The starting design is a 64-residue minibinder that lays one strand alongside a strand of its target, a peptidase inhibitor family I36 protein, and rests two helices against a neighbouring loop.

Target sequence: MTKKLHAALVTAAAAAALLAAPGASAQAVADGYDRCPADHYCLFSGLDGTGDIVALQDDTPNLAAVGMDDRAKSDWNRTGYWINLWSDADYTGCMAVTSPGGKGNFFSSFRDFFSSVEIDEPNGMSC

Starting binder: MIRIKKDAEKKKDDEIIEVYVGNEVKKMTLKEFKEFIKKAMEKGDVRHRNGPENEIEFDIPLEQ

Folding the sequences together gives this model.
């Protein structure tokens, strides 16, 4: 297996007339929001959809089970449902909301803050 | 309802942002807004809301 740059060239045509540098991107380290599948609610451990991703379709009472507890900095709600994010596990504590189609960074004090996610039923307390 | 543009949270702390309070627009530094939200959260007065629009909304109880 050739290295990444060589692999792009290894399609036998990369050195000759092939266009694009297949590994080149403005943010080669960050893959961005496009990693979020349709009809999923995604949390990202980095800003602007970077870092680790978890893609959820169901209530998740403990984000630690998927490695995202107190780590989420951005989200994208590709479901048609309202999403509740909770500061503590088991849908308790302070609640934030991402409406259908919502996408972006959590504001400063809400980053690295959430421990559970509830899909479809907003209910909770403000922080 | 308090709203800021999503781009506003990406500015530097000493940069001025626009904060929409109902139909009014207020200007303050991002640092001042962060501190305002942090204090409101300590009182249990804030619900963070993201939507598909280019704004972040903060539900803070307003006494009329």

All structures and effects here come from computational prediction, assessed at the interface, rather than from measurement.

Binder residues 47 to 50 form the pairing strand, with backbone hydrogen bonds to target Val97 and Ser99. The target's Phe107 nestles among binder Ile4, Glu9, Leu30, Phe33, Lys34, Ile37, His48 and Phe58. This design is the first baseline, and mutations carry forward only when a variant improves on it.

The Glu9Leu/Val46His/Pro52Ser variant, set against the baseline, is predicted to be a far weaker binder. No reliable pose emerges. Leucine cannot reproduce Glu9's salt bridge to target Arg111 or its hydrogen bond to Asn105, and histidine may fit poorly where Val46 meets target Phe110.

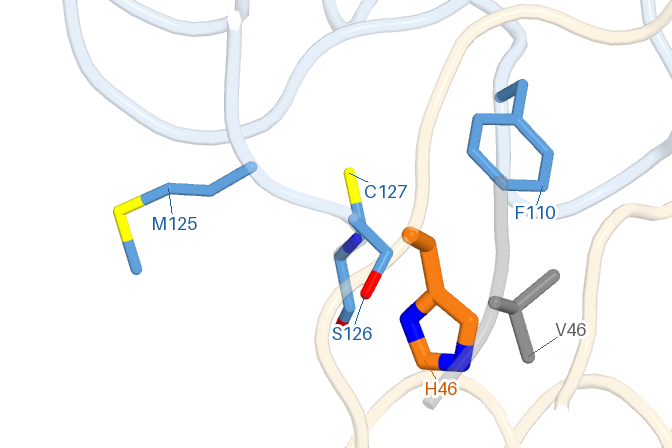
Val46His is overlaid on the earlier pose, with the old side chain gray, the new one orange and target Phe110, Met125, Ser126 and Cys127 blue. Throughout, dashed lines are the polar contacts of just the one model drawn; the text counts only contacts that most of the models share.

If Glu9Arg/Phe33Val/Arg49Lys is introduced, the computed verdict is severe impairment, with no convincing placement. Arginine would put a positive charge beside target Arg111, and valine offers target Phe107 less surface than Phe33 does. Either could contribute.

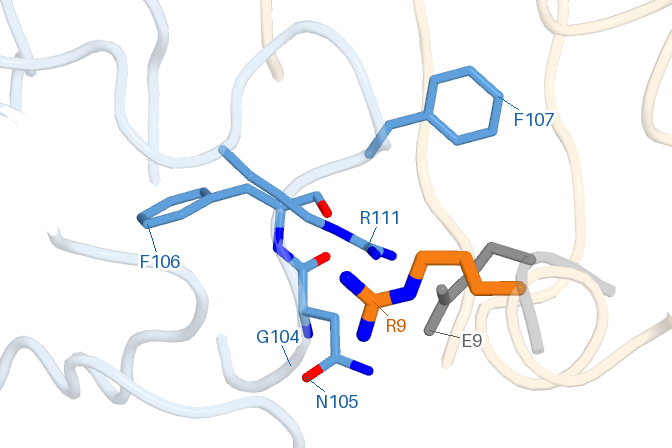
Glu9Arg is superposed on the earlier pose near target Asn105, Phe107 and Arg111.

Should the binder carry Lys6Ile/His48Asp/Ile56Met, its predicted affinity falls sharply, and its position becomes uncertain. His48 normally lies against target Phe106, Phe107 and Phe110, probably a costly place to bury a carboxylate. Isoleucine also cannot supply Lys6's hydrogen bond to the target's Lys103 backbone.

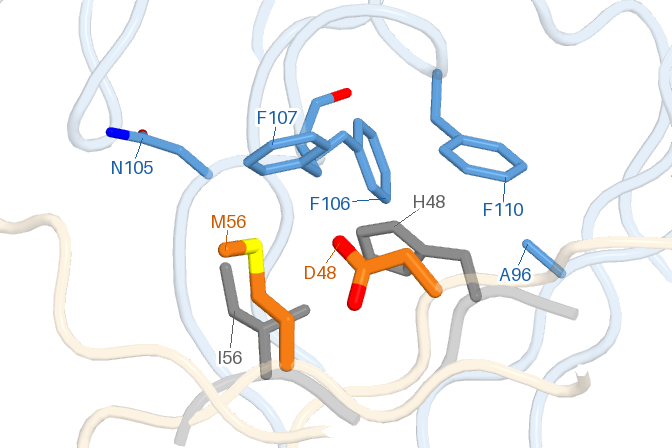
His48Asp and Ile56Met are laid onto the earlier pose beside target Asn105, Phe106, Phe107 and Phe110.

Against the baseline, Glu9Gln/Lys10Arg/Arg49Ser loses heavily on modelled affinity. Without a dependable complex, I can only infer why: glutamine lacks the charge that pairs with target Arg111, and serine has little of Arg49's reach over target Val97.

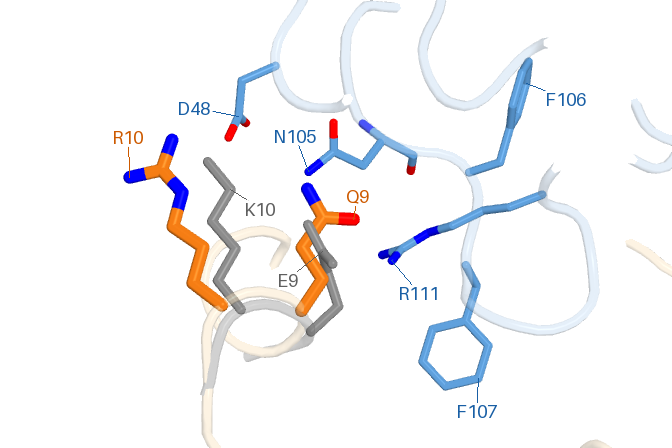
Glu9Gln and Lys10Arg are placed in the earlier pose with target Asp48, Asn105 and Arg111.

For His48Gln/Arg49His/Glu55Tyr, the model expects binding to rise, and this becomes the baseline. Gln48 keeps the backbone pairing with target Val97 and the hydrogen bond to Phe107's backbone, though it packs only against Phe110. His49 still covers target Val97, and adds contact with Trp82 and a hydrogen bond to Ser99. These gains may offset the loss of binder Gly44's bond to target Cys127 and binder Val46's contact with target Phe110. Tyr55 has no persistent partner, but a contribution from it cannot be excluded.

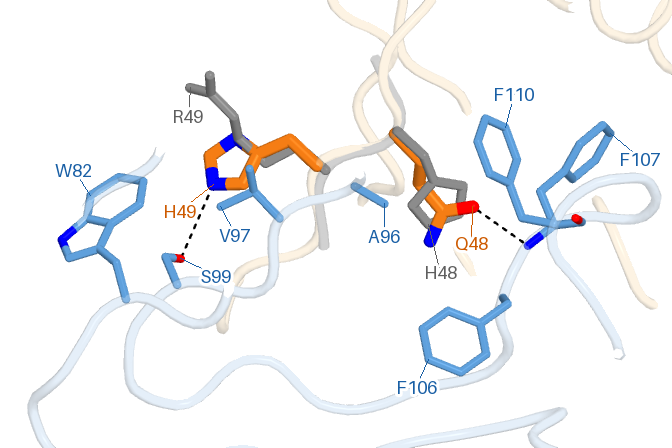
His48Gln and Arg49His appear with target Trp82, Val97, Ser99, Phe107 and Phe110.

With Lys10Gln/Ala40Val/Pro52Ile, the predicted hold on the target is much looser. Neutral Gln10 gives up the salt bridge to target Asp48, and Ile52 loses proline's contact with target Gly101. Binder Glu9 also leaves target Asn105 for the Ser108 backbone, suggesting that the first helix shifts.

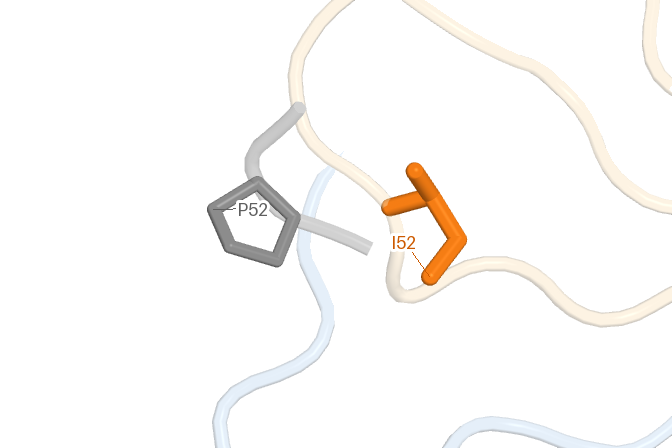
Pro52Ile is shown with the old binder laid onto the new pose and no target residue near enough to draw.

The Arg47Lys/His49Tyr/Phe58Ile variant is modelled as a weaker binder than the baseline. Lys47 retains target Met95 but loses Val97, Ser126 and the hydrogen bond to Gly124's backbone, so charge alone seems not to replace arginine. Tyr49 keeps only target Val97, and the smaller Ile58 touches target Phe107 but no longer Phe110.

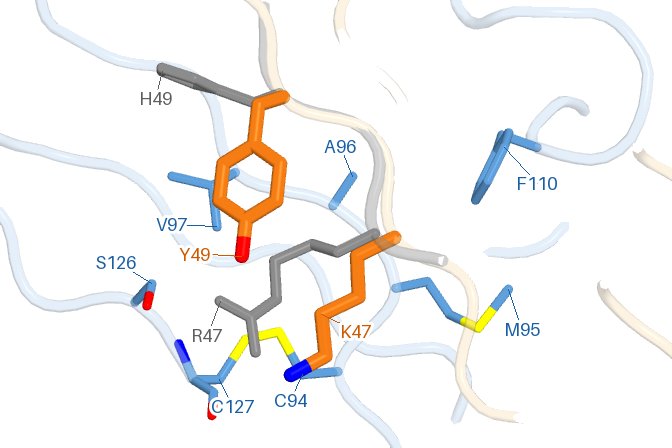
Arg47Lys and His49Tyr are shown with target Met95, Val97, Phe110 and Ser126.

If Lys10Ser/Ile37Phe/Lys38Ser is introduced, predicted binding is greatly impaired. Phe37 reaches more of the target, adding Ser109 and Phe110, but the salt bridge to target Asp48 disappears and binder Leu30 comes off target Phe107. The larger ring may be displacing its neighbours.

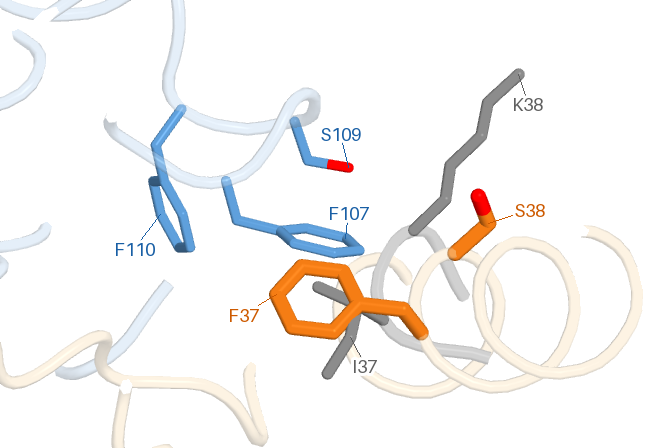
Ile37Phe and Lys38Ser appear beside target Phe107, Ser109 and Phe110.

Should the binder carry Arg47Val/Gln48Phe/Pro52Leu, its computed affinity drops steeply. Phe48 packs broadly among the target's phenylalanines, but its ring cannot hydrogen-bond to the Phe107 backbone. Val47 retains only target Ser126, and Leu52 loses target Gly101. The added hydrophobic contact apparently does not cover these losses.

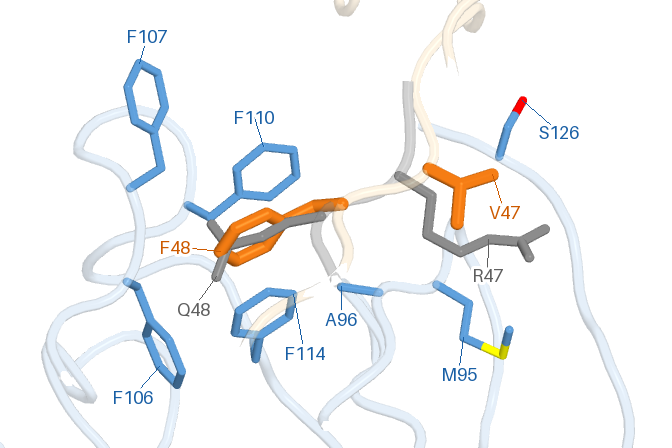
Gln48Phe and Arg47Val are drawn with target Met95, Phe106, Phe107, Phe110 and Ser126.

Against the baseline, Ile4Thr/Lys6Tyr/Glu9Ala loses on predicted affinity. Thr4 no longer rests on target Phe107, Tyr6 drops the bond to target Lys103, and Ala9 merely grazes target Arg111. Binder Asn50 picks up target Asp75 and Thr98, which may soften the cost.

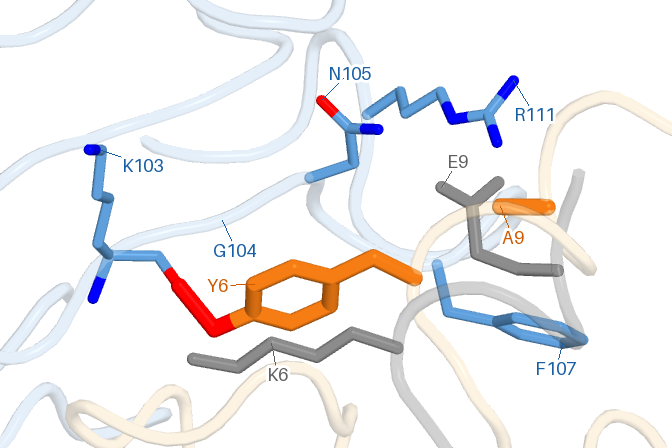
Glu9Ala and Lys6Tyr are shown near target Lys103, Asn105, Phe107 and Arg111.

For Asn23Asp/Gln48His/His49Arg, the model expects stronger binding, and the variant becomes the baseline. Positions 48 and 49 regain their starting residues, while Tyr55 stays. His48 again combines packing against target Phe106, Phe107 and Phe110 with the hydrogen bond to Phe107's backbone. Arg49 loses the bond to target Ser99 but keeps Trp82 and Val97. Elsewhere, binder Asn50 bonds to the target's Asn105 backbone and binder Ile56 meets target Phe107. Asp23 makes no lasting contact, and its share cannot be separated.

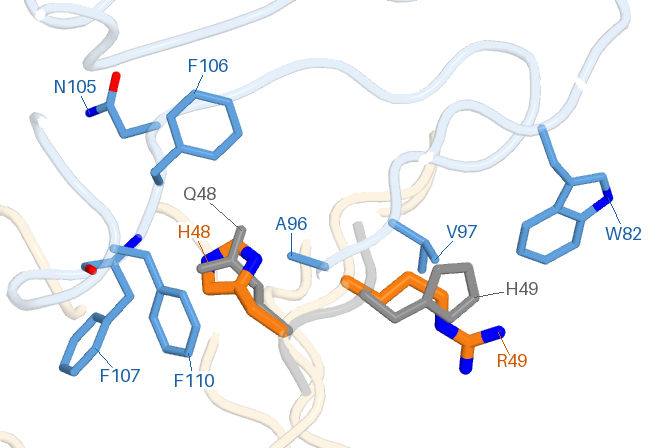
Gln48His and His49Arg appear with target Trp82, Val97, Phe106, Phe107 and Phe110.

With Lys10Gly/Arg47Gln/Phe58Trp, the modelled grip is far looser. Glycine removes the salt bridge to target Asp48 and may destabilize the first helix. Gln47 keeps only target Val97. Trp58 still meets target Phe107, but binder Leu30 no longer does.

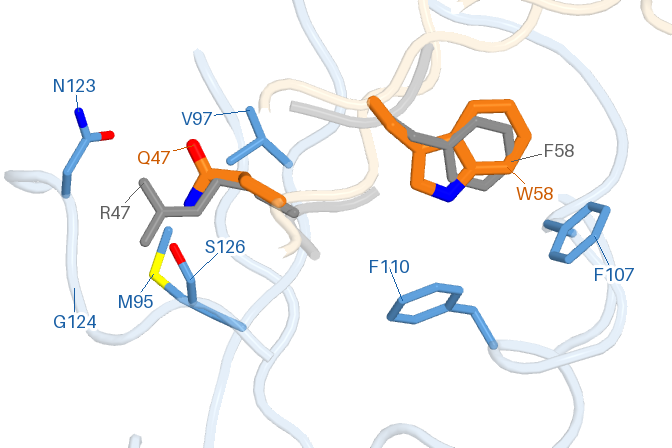
Arg47Gln and Phe58Trp are drawn with target Met95, Val97, Phe107 and Gly124.

The Met41Glu/Gly51Arg/Pro61Ile variant is predicted to bind far more weakly than the baseline, and finds no trustworthy pose. Met41 normally lies among target Ser109, Phe110, Phe113 and Cys127, a largely nonpolar patch unlikely to welcome glutamate. Replacing glycine and proline could also reshape the binder's loops.

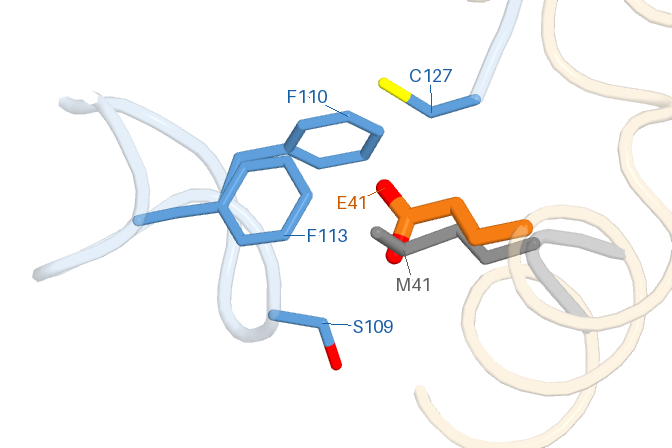
Met41Glu is overlaid on the earlier pose among target Ser109, Phe110, Phe113 and Cys127.

If Glu9Lys/Phe33Ala/His48Tyr is introduced, the expected result is a large impairment, with the docking left unresolved. Lys9 may repel target Arg111, Ala33 removes a ring that borders target Phe107, and tyrosine may be too long for the space His48 occupies.

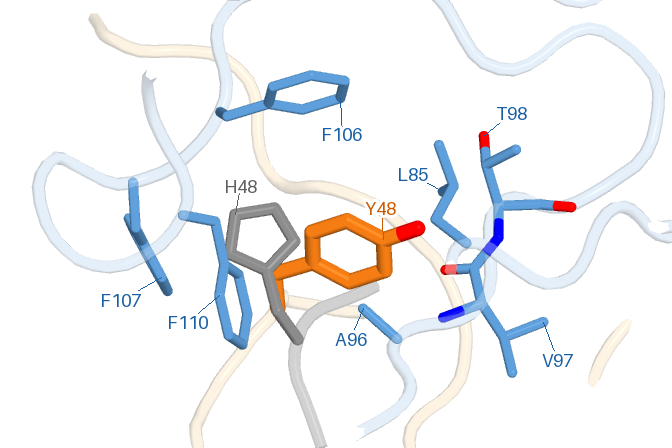
His48Tyr is shown with target Val97, Phe106, Phe107 and Phe110.

Should the binder carry His48Leu/Pro52Gly/Phe58Leu, its predicted affinity falls a long way. Leu48 preserves strand pairing, even extending it to target Met95, but loses Phe106 and Phe107. Leu58 trades target Phe107 for Phe110, and Gly52 leaves target Gly101. Backbone pairing alone seems insufficient.

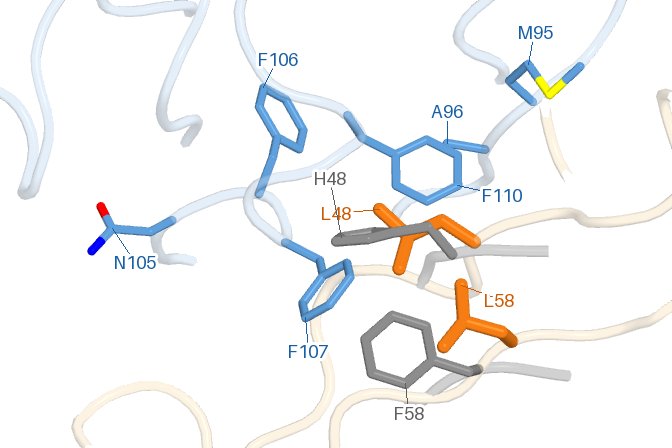
His48Leu and Phe58Leu appear near target Met95, Ala96, Phe107 and Phe110.

Against the baseline, Ile37Ala/Lys38Ile/Arg47Asn loses badly on computed affinity. Ala37 scarcely reaches target Phe107, and Asn47 touches only target Ser126, giving up Met95, Ala96, Val97 and Gly124. Both replacements look too short. Position 38 remains marginal to the interface.

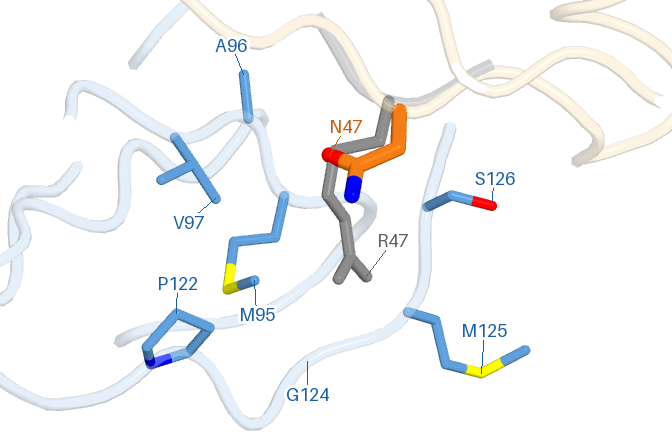
Arg47Asn is drawn with target Met95, Val97, Gly124 and Ser126.

For Asp45Glu/Pro52Asn/Ile56Val, the model expects binding to fall markedly. Glu45 gains a backbone bond to target Cys127 and Val56 still meets target Phe107, but Asn52 loses target Gly101. Binder Ile4 leaves target Phe107, and binder Lys6 and Glu9 lose their original hydrogen bonds, suggesting that these modest mutations reseat the binder.

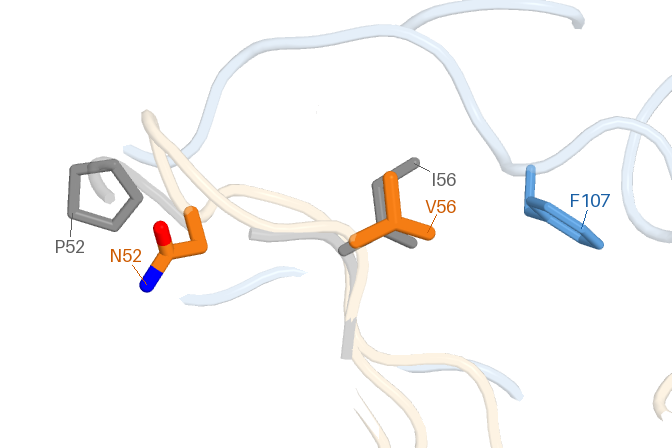
Pro52Asn and Ile56Val are shown with target Phe107, the old binder superposed on the new pose.

With Lys6Met/Arg47Met/Phe58Trp, the predicted hold is much looser, and no clear binding mode remains. The methionines are long, but cannot donate the hydrogen bonds that Lys6 and Arg47 make to the target backbone at Lys103 and Gly124. Tryptophan may also crowd target Phe107.

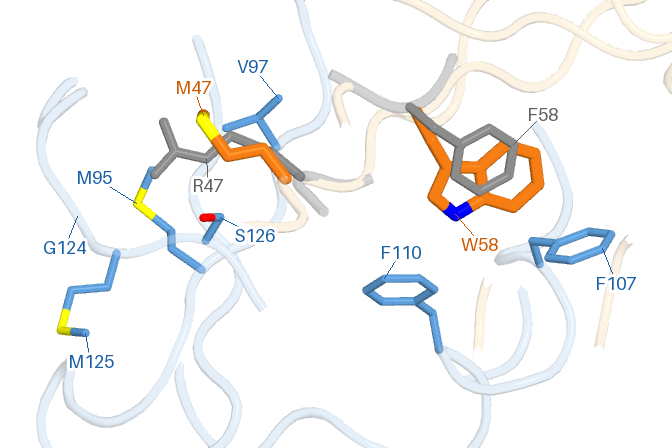
Arg47Met and Phe58Trp are laid onto the earlier pose near target Met95, Val97, Phe107 and Gly124.

The Leu30Ile/His48Phe/Arg49Gly variant is computed to be a far weaker binder than the baseline, with no secure placement. Phenylalanine lacks histidine's hydrogen-bonding nitrogens, while glycine removes the side chain covering target Trp82 and Val97 and probably loosens the pairing strand.

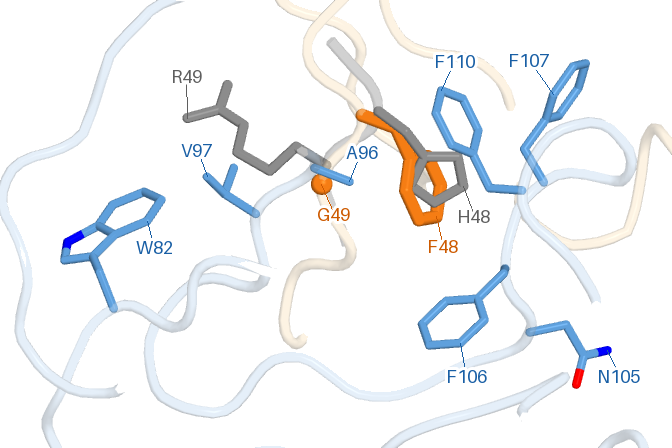
His48Phe and Arg49Gly are overlaid on the earlier pose with target Trp82, Val97, Phe107 and Phe110.

The best design overall is the one produced by Asn23Asp/Gln48His/His49Arg: MIRIKKDAEKKKDDEIIEVYVGDEVKKMTLKEFKEFIKKAMEKGDVRHRNGPENYIEFDIPLEQ

It is predicted to bind far better than the start, with a confidently modelled interface. Yet its only net mutations are Asn23Asp/Glu55Tyr, and neither residue steadily touches the target. Direct contacts at those positions do not explain the gain; an indirect effect on the binder's shape or seating is plausible.

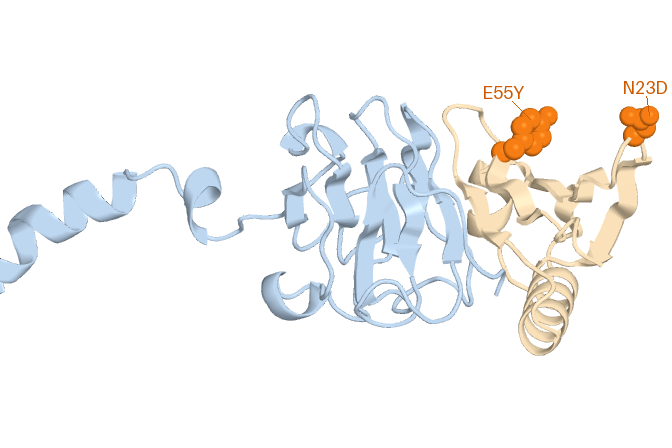
The final complex has the target in pale blue and the binder in pale orange, with Asn23Asp and Glu55Tyr as orange spheres.

Because mutations always come in groups, the preferences of single positions remain inferences. The predictions favor a hydrophobic cradle for target Phe107, built from binder Ile4, Leu30, Phe33, Ile37, Ile56 and Phe58, with nonpolar Met41 against target Phe110 and Phe113. They also favor a strand paired with target Val97 and Ser99. Along it, binder position 47 suits arginine, which both packs and reaches the target backbone. Position 48 suits a side chain that packs and donates a hydrogen bond, histidine or glutamine, and position 49 suits arginine or histidine over target Trp82 and Val97. Binder Asn50 adds polar bonds, and Pro52 rests on target Gly101.

At the rim, the favored binder keeps Lys6, Glu9 and Lys10 for the target's Lys103 backbone, Arg111 and Asp48, respectively. The predictions argue against removing or reversing those charges, placing acids at 41 or 48, resizing the cradle's side chains, replacing Pro52, or trading hydrogen bonds for hydrophobic bulk.